# Fitting an antibody Fv to a DUF4873 domain-containing protein

The surface this antibody covers is mostly β-strand, with loops at its edge, and it mixes hydrophobic side chains with polar and charged ones. It belongs to a DUF4873 domain-containing protein from Actinomycetota. All structures and binding effects here are computed, not measured at the bench.

Target sequence: MTETMTETYTGPVRVLLTDGAVLTTGQAQLEPDPETGSWRGTLQVLRGTAVAGKALVVDIEIPGGGKGRAQLVPVGEQGDRSYSKVIGLGSRPF

Starting Fv: VH: QVQLVQSGAEVKKPGSSVKVSCKVSGGIFSNLEINWVRQAPGQGLEWMGRILIIPGFSNYAQKFQGRVTITADESTSTAYMELSSLRSEDTAVYYCARDKLRIGLDIWGQGTMVTVSS VL: DIQMTQSPSSLSASVGDRVTITCQASQDISNDLNWYQHKPGKAPNLLISDASKRQTGVPSRFSGSGSGTHFTFTISSLQPEDIATYYCQHGWQSYLITFGQGTKLEIK

Co-folded model of the target and the binder:
Amino acid sequence: MTETMTETYTGPVRVLLTDGAVLTTGQAQLEPDPETGSWRGTLQVLRGTAVAGKALVVDIEIPGGGKGRAQLVPVGEQGDRSYSKVIGLGSRPF
Amino acid sequence: QVQLVQSGAEVKKPGSSVKVSCKVSGGIFSNLEINWVRQAPGQGLEWMGRILIIPGFSNYAQKFQGRVTITADESTSTAYMELSSLRSEDTAVYYCARDKLRIGLDIWGQGTMVTVSS
Amino acid sequence: DIQMTQSPSSLSASVGDRVTITCQASQDISNDLNWYQHKPGKAPNLLISDASKRQTGVPSRFSGSGSGTHFTFTISSLQPEDIATYYCQHGWQSYLITFGQGTKLEIK
Repeated sequence: MTETMTETYTGPVRVLLTDGAVLTTGQAQLEPDPETGSWRGTLQVLRGTAVAGKALVVDIEIPGGGKGRAQLVPVGEQGDRSYSKVIGLGSRPF
Repeated sequence: QVQLVQSGAEVKKPGSSVKVSCKVSGGIFSNLEINWVRQAPGQGLEWMGRILIIPGFSNYAQKFQGRVTITADESTSTAYMELSSLRSEDTAVYYCARDKLRIGLDIWGQGTMVTVSS
Repeated sequence: DIQMTQSPSSLSASVGDRVTITCQASQDISNDLNWYQHKPGKAPNLLISDASKRQTGVPSRFSGSGSGTHFTFTISSLQPEDIATYYCQHGWQSYLITFGQGTKLEIK
């Protein structure tokens, strides 16, 4: 057994309401958070989507993988994209 | 334990630029959000901007937009704040600080005094 | 942008007094309010997160309360080492981080 607790995910995600409805898709950079034992990362979505600029609790889903619940924290916009922090609230999706 | 160590005090002339460094030790640099906050003599704390190390995204307070640039170098685990077109009112102590997941700015550098005088 | 207004701007009190400082936000920020202590010659120190959550190592005489637009910070029994300037701050509800203007606390 290896201690590869540093596995990360960079790529497309779906952003879902907690009832399973898809809000939007985006690009995420996700990693384990060794300080908390949870997970964290960043999310970019197109400006004007339901997620953009909002502090929401959502599920983040990766292709072919699991879902993880997270708090989104808005940080800013550049060009056509909105940037948020992703704060894991449970099991990681990757 | 995460520590933030800043570069030393600087004396600058009006119209020049200053670049303050903030070296991170004792943690994973890529996981961080580094914020820059200053305090001029007799004034309150003033947030200047931040960088999310990944994906390398920075945003700034409107007052500093166009004059401040916040960057990071992952190979040296160092964040930088550069302020251009310096004026005497930019004389201040400049701090870097990390935000731990929205808890607030829980770890601060020791501060860097920047004096702007002719 | 969200404005944070602290009251009072300065305060003088005796050792043992109960001290209360308020912070008013220009719009509803839920519990997105932190409190900092800043002593001369030192970096600011985070005391309270999310309006009321005391940070590790912070003495129990420090407390915070409130939600929405009105928040309070209390020192239940003032000590000599509490001389500092205190700041409120919001930061996770919007793109910007903003500090209140500060409250300078002195011991008379």

Numbering runs sequentially along each chain. Antibody residues are marked heavy or light, and unmarked residues are the target's.

At the start, heavy F57 and light Y95 lie against the stretch around V75. Heavy E33 and heavy D99 form salt bridges with K85, while heavy L101 rests on R40 and I87. Each mutant is built from and compared with the current lead, initially this Fv.

## Around the V75 strand

With heavy I54F + light W92Q + light S94G, the binder is predicted to hold the target far less firmly. Heavy F54 still meets Q29, and light position 94 still only grazes P74. Light Q92, however, gives up the tryptophan's packing on A55 and V73. Losing that broad hydrophobic face is a plausible cause, though the swaps aren't tested separately.

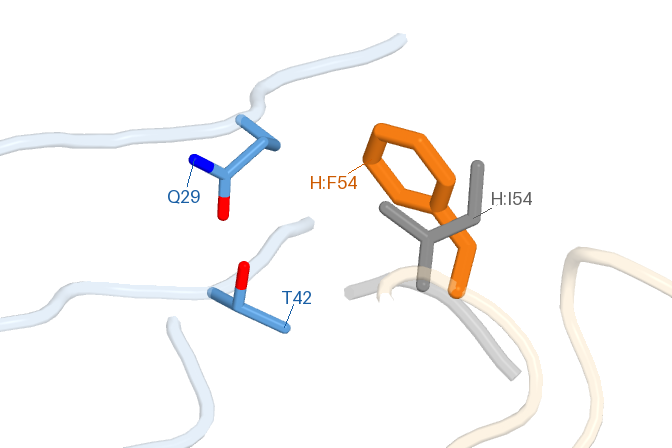
Heavy I54F beside Q29 and T42, with the old side chain gray, the new one orange and target residues blue. Each close-up shows one of several predicted models, with close polar atoms joined by dashes; the text follows the consensus of the predictions, so the two can differ.

Binding-wise, heavy R50I + light Y95I is predicted to be badly impaired. In the lead, heavy R50 touches V75, and light Y95 covers G53 and P74 through E77, hydrogen-bonding to E77 and S82. Removing the arginine might ease repulsion from K85, but the mutant has no reliable pose to show what happens.

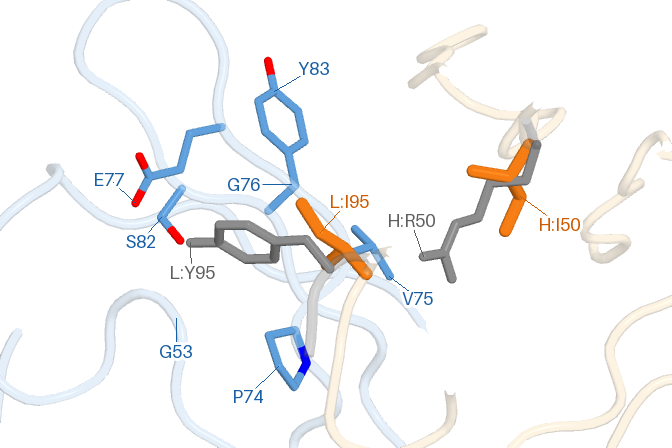
Light Y95I and heavy R50I, overlaid on the earlier pose near P74, V75, E77 and S82.

Against the current lead, heavy F57L + heavy L101D + light S94L comes out about equivalent in modelled binding, and isn't kept. In a shifted pose, heavy L57 retains only G76 and Q78 from the ring's footprint, and light L94 makes no lasting contact. Heavy D101 gains a salt bridge to R40 but sits near the like-charged D33, while heavy E33 loses its bridge to K85. Gains and losses may cancel.

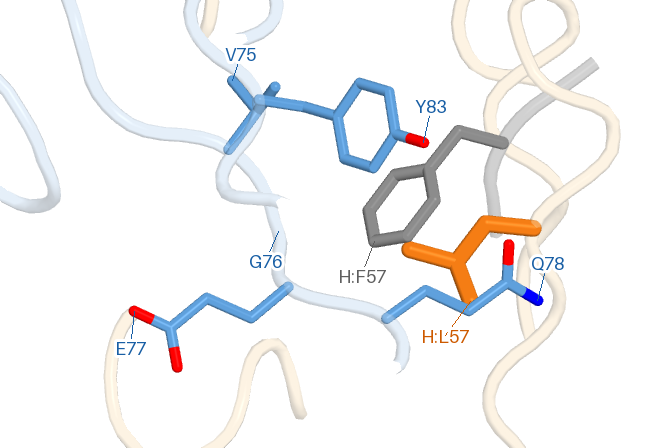
Heavy F57L beside V75 through Q78 and Y83.

## Heavy CDR2 and its neighbors

Heavy P55W + light Q55R + light L96H is predicted to bind more strongly than the current lead. Where proline touched T42 and Y83, heavy W55 spreads over Q27, A28, Q44 and Y83 and hydrogen-bonds to T42. An indole suits such a partly polar surface, offering both a flat face and an NH donor. Light R55 adds a salt bridge to E35, while light H96 makes no steady contact.

The pose shifts too, costing heavy N31 its hydrogen bonds to E31 and R40 but letting the backbones of heavy G56 and heavy S58 bond to Q78. Both the tryptophan and the arginine could contribute, and all three swaps carry forward.

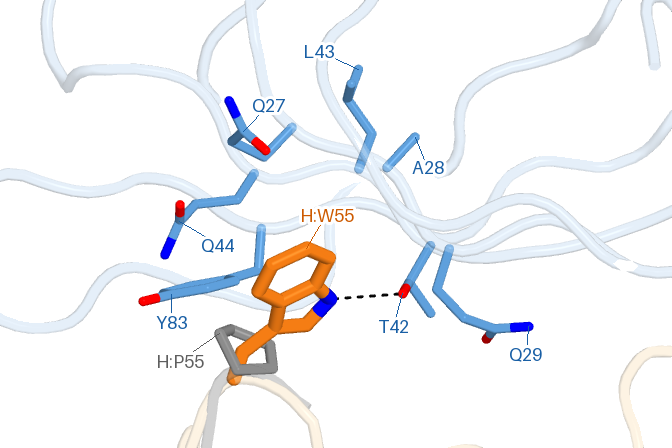
Heavy P55W near Q27, T42, Q44 and Y83, with the old binder overlaid on the new pose.

Following heavy G27V + heavy L101Y + light Y95F, the complex shows much poorer predicted binding. Heavy L101 now nestles against R40, K85 and I87, whereas tyrosine keeps only I87, suggesting that the rigid ring fits less well. Light F95 loses G76, and heavy V27 finds no partner.

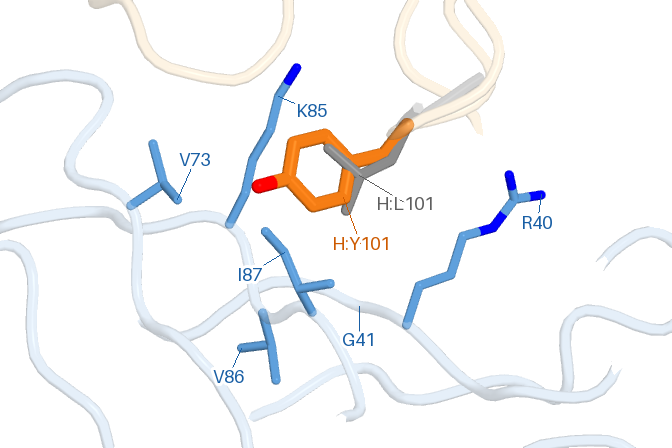
Heavy L101Y near R40, K85 and I87.

After heavy L52N + heavy F57I + heavy L101E, the binder is expected to hold on far more loosely than the lead. The pose moves, heavy position 52 trades T42 for V75, and heavy I57 misses V75 and E77. Heavy E101 merely brushes K85, so the leucine's packing goes with no salt bridge in return. Nearby opposite charges don't necessarily pair up.

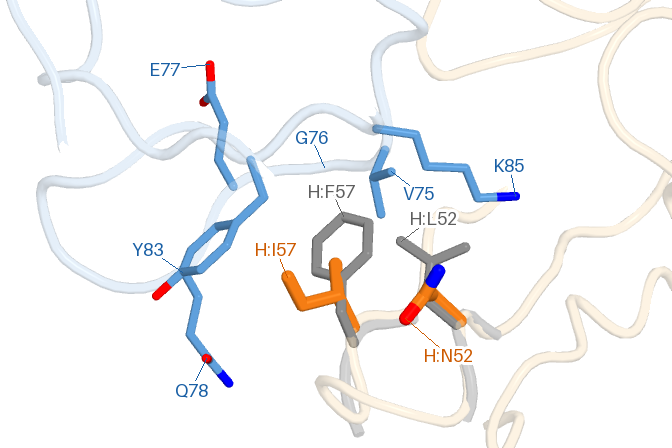
Heavy F57I and heavy L52N near V75, Q78 and Y83, with the old binder overlaid on the new pose.

With heavy F57L + heavy I103W, the predicted grip is much weaker. The swaps remove a ring spanning V75 through Q78 and Y83, and add bulk where heavy I103 only skims E35 and R40. No dependable pose emerges. Heavy F57L also appeared in the earlier neutral mutant, so it can't simply take the blame.

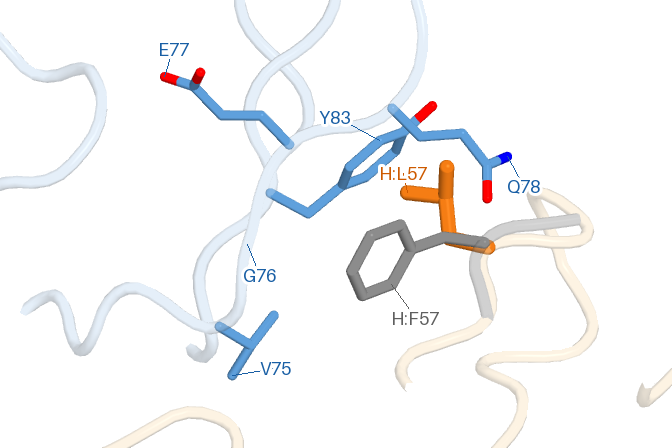
Heavy F57L, overlaid on the earlier pose beside V75 through Q78 and Y83.

Predicted binding for heavy L52Y + light R55H + light Y95F is severely impaired. The pose shifts, with heavy Y52 on V75 instead of T42. Light H55, probably mostly uncharged, loses the E35 salt bridge. Light F95 actually adds G53 and E77, so a wider footprint at one position is no guarantee of a better design.

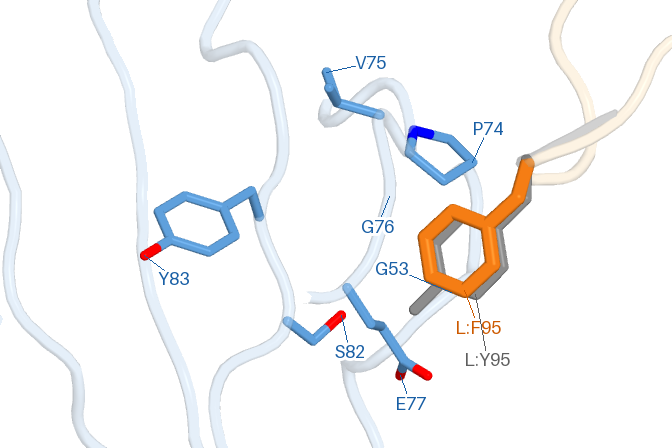
Light Y95F near G53 and P74 through E77, with the old binder overlaid on the new pose.

Compared with the current lead, heavy I54V + heavy W55L + light Y95F is far worse in computed binding. Its placement is too uncertain to read contacts from. Leucine can't reproduce heavy W55's hydrogen bond to T42 or its broad face, which makes that swap a reasonable suspect.

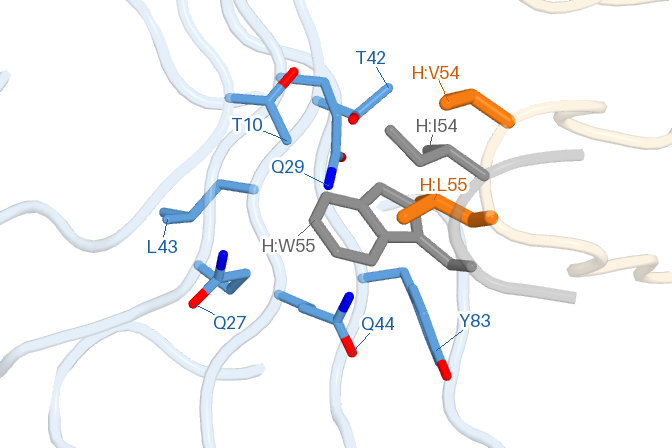
Heavy W55L and heavy I54V near Q27, Q29, T42 and Y83.

## The acidic edge and the V73–I87 patch

Heavy R98G + light Y95F is modelled to bind far less strongly than the lead. Glycine removes heavy R98's salt bridge to E3 and may loosen the base of heavy CDR3, where heavy K100 also loses contact with R40. Light F95 again adds G53 and E77. Every mutant containing light Y95F fares poorly, but none isolates it.

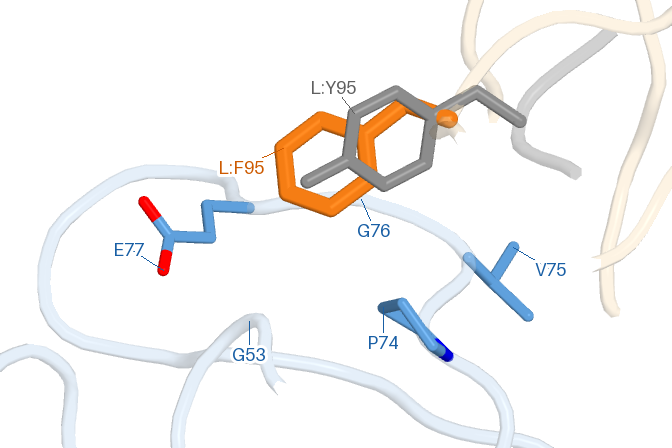
Light Y95F beside G53 and P74 through E77.

Following heavy I54V + light W92Y, the complex shows improved predicted binding. Light Y92 reaches both V73 and I87, where the lead's tryptophan meets only I87. Heavy V54 keeps Q29, and heavy W55 now touches it too. The slimmer ring may sit better on the hydrophobic patch, while valine may give its neighbor room. Both swaps are kept.

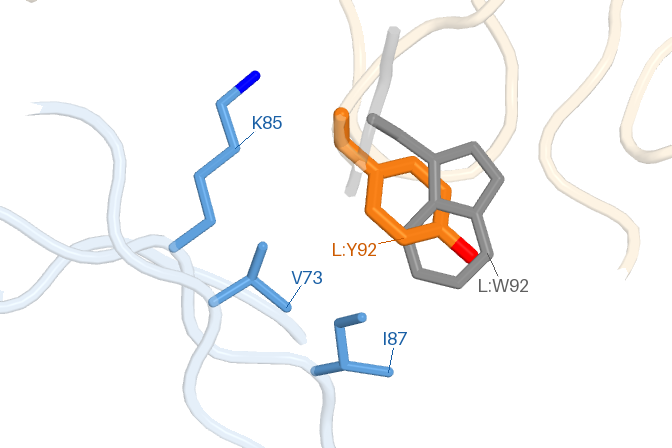
Light W92Y near V73, K85 and I87.

After heavy W55F + heavy K100Y + light Y92M, the expected hold is much looser than the new lead's. Phenylalanine lacks the donor for T42, methionine replaces the ring on V73 and I87, and tyrosine removes a positive charge near R40. Without a trustworthy pose, the contacts can't say which matters most.

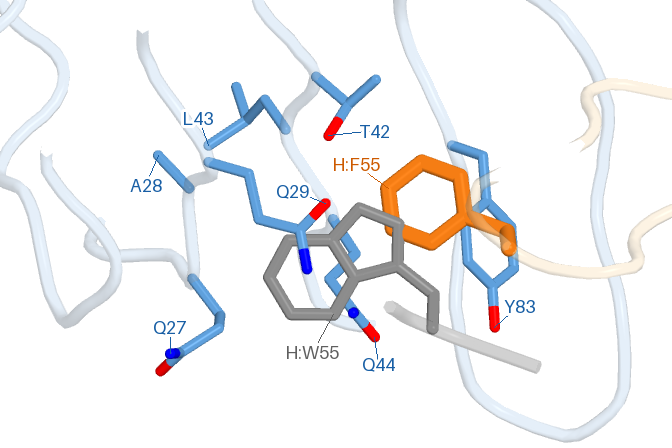
Heavy W55F near Q27, Q29, T42, Q44 and Y83.

## Heavy CDR1, light CDR3 and the Q78 edge

With heavy I28L + heavy N31Y + heavy L32I, the binder is predicted to hold far less firmly. Heavy Y31 keeps Q29, adds E31 and hydrogen-bonds to T8 and T10, while the other two positions stay off the target. Heavy W55 loses Q29, but the contacts don't really explain so large a drop.

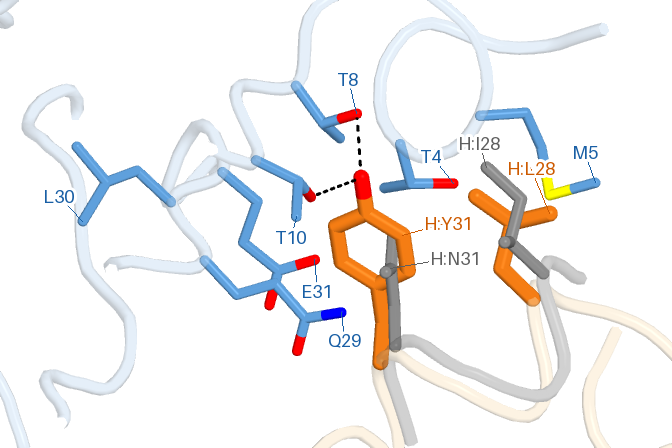
Heavy N31Y and heavy I28L near T8, T10, Q29 and E31.

In modelled binding, light Y92H + light Y95N is strongly impaired. Light H92 exchanges packing on V73 and I87 for a backbone hydrogen bond to K85. Light N95 keeps V75 but lets go of P74 and G76. As with glutamine earlier, a more polar residue at light position 92 seems a poor match for its hydrophobic partners.

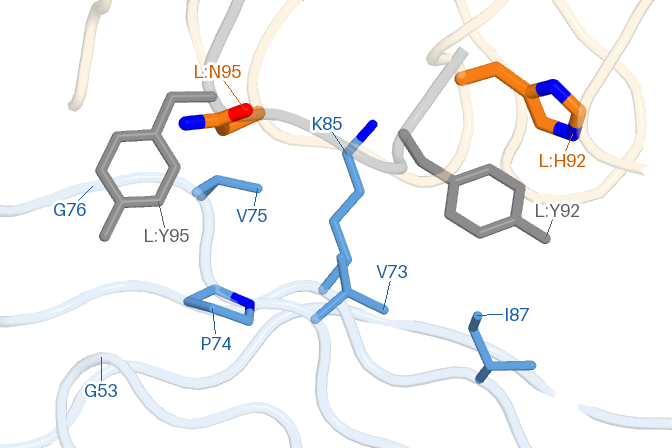
Light Y95N and light Y92H near V73, P74, V75, K85 and I87.

Set against the current lead, heavy L32N + heavy S58V is predicted to bind far worse, and it can't be placed with confidence. In the lead, heavy L32 has no steady target contact and heavy S58 bonds to Q78 through its backbone. The swaps may therefore disturb loop shape, though that is only an inference.

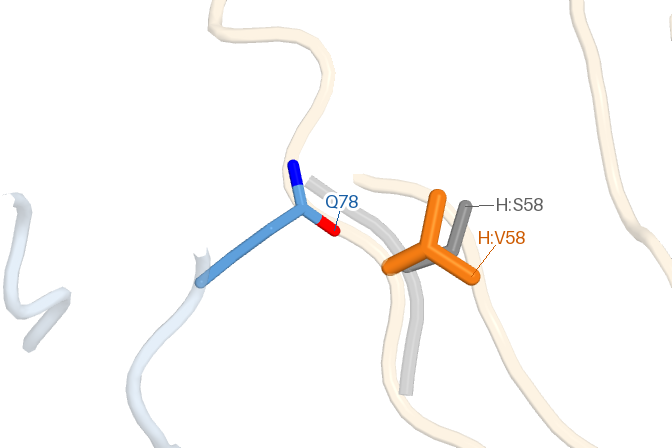
Heavy S58V, overlaid on the earlier pose beside Q78.

Heavy R102K + light Y95P + light I97P is computed to bind more strongly than the lead. Heavy K102 keeps I87, light P95 retains only V75, and light P97 stays off the target. Heavy N59 gains a hydrogen bond to the V75 backbone. Asparagine at light position 95 also touched only V75, so any benefit from the prolines may lie in restraining the loop. All three swaps carry forward.

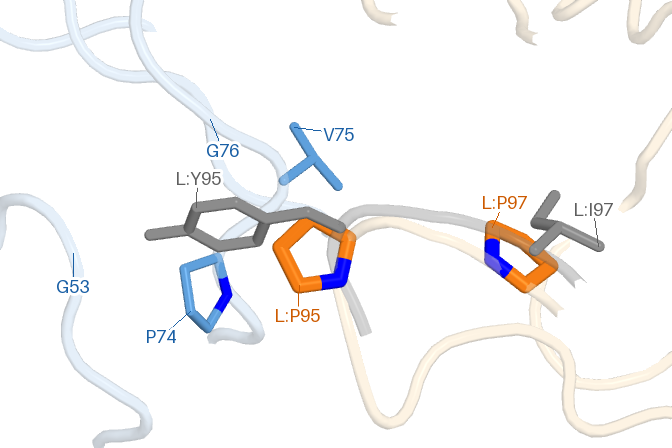
Light Y95P and light I97P with G53, P74, V75 and G76.

Following heavy N31P + heavy E33Y + heavy I103T, predicted binding falls sharply, and no convincing pose is found. Tyrosine can't replace heavy E33's salt bridge to K85, and proline may distort the loop where heavy N31 meets Q29. Heavy I103 has little contact to lose, but its swap can't be ruled out.

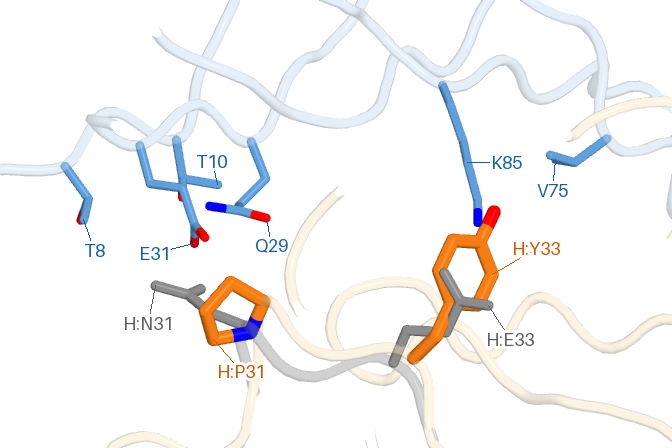
Heavy N31P and heavy E33Y, overlaid on the earlier pose near Q29, E31 and K85.

## The whole interface

The best design is the start with heavy I54V + heavy P55W + heavy R102K + light Q55R + light W92Y + light Y95P + light L96H + light I97P. Its predicted binding is far better than the starting Fv's, and its interface is modelled with confidence.

Final Fv: VH: QVQLVQSGAEVKKPGSSVKVSCKVSGGIFSNLEINWVRQAPGQGLEWMGRILIVWGFSNYAQKFQGRVTITADESTSTAYMELSSLRSEDTAVYYCARDKLKIGLDIWGQGTMVTVSS VL: DIQMTQSPSSLSASVGDRVTITCQASQDISNDLNWYQHKPGKAPNLLISDASKRRTGVPSRFSGSGSGTHFTFTISSLQPEDIATYYCQHGYQSPHPTFGQGTKLEIK

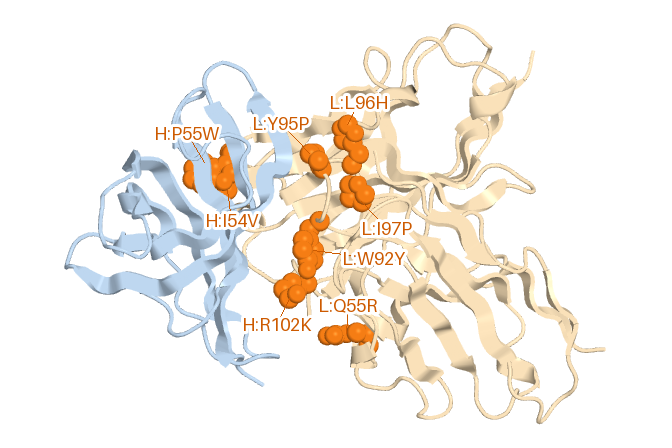
The final complex, with the target pale blue, the binder pale orange and side chains that differ from the start as orange spheres.

The predictions favor aromatic side chains across the strands: heavy W55 over Q27 through Q29, Q44 and Y83 with a hydrogen bond to T42, heavy F57 along V75 through Q78, and light Y92 on V73 and I87. Aliphatic residues fill in, with heavy V54 on Q29 and heavy L101 against R40, K85 and I87. Light position 95 can be a compact proline on V75, at least alongside light P97 and heavy K102.

They also favor acids at heavy positions 33 and 99 for K85, arginine at light position 55 for E35, and a heavy CDR2 backbone placed to hydrogen-bond with Q78.

They argue against shrinking heavy W55, putting polar residues like glutamine or histidine at light position 92, dropping salt bridges to E35 or E3, and remodelling heavy CDR1, even when that adds contacts. Since every mutant combines swaps, these preferences are best supported as combinations.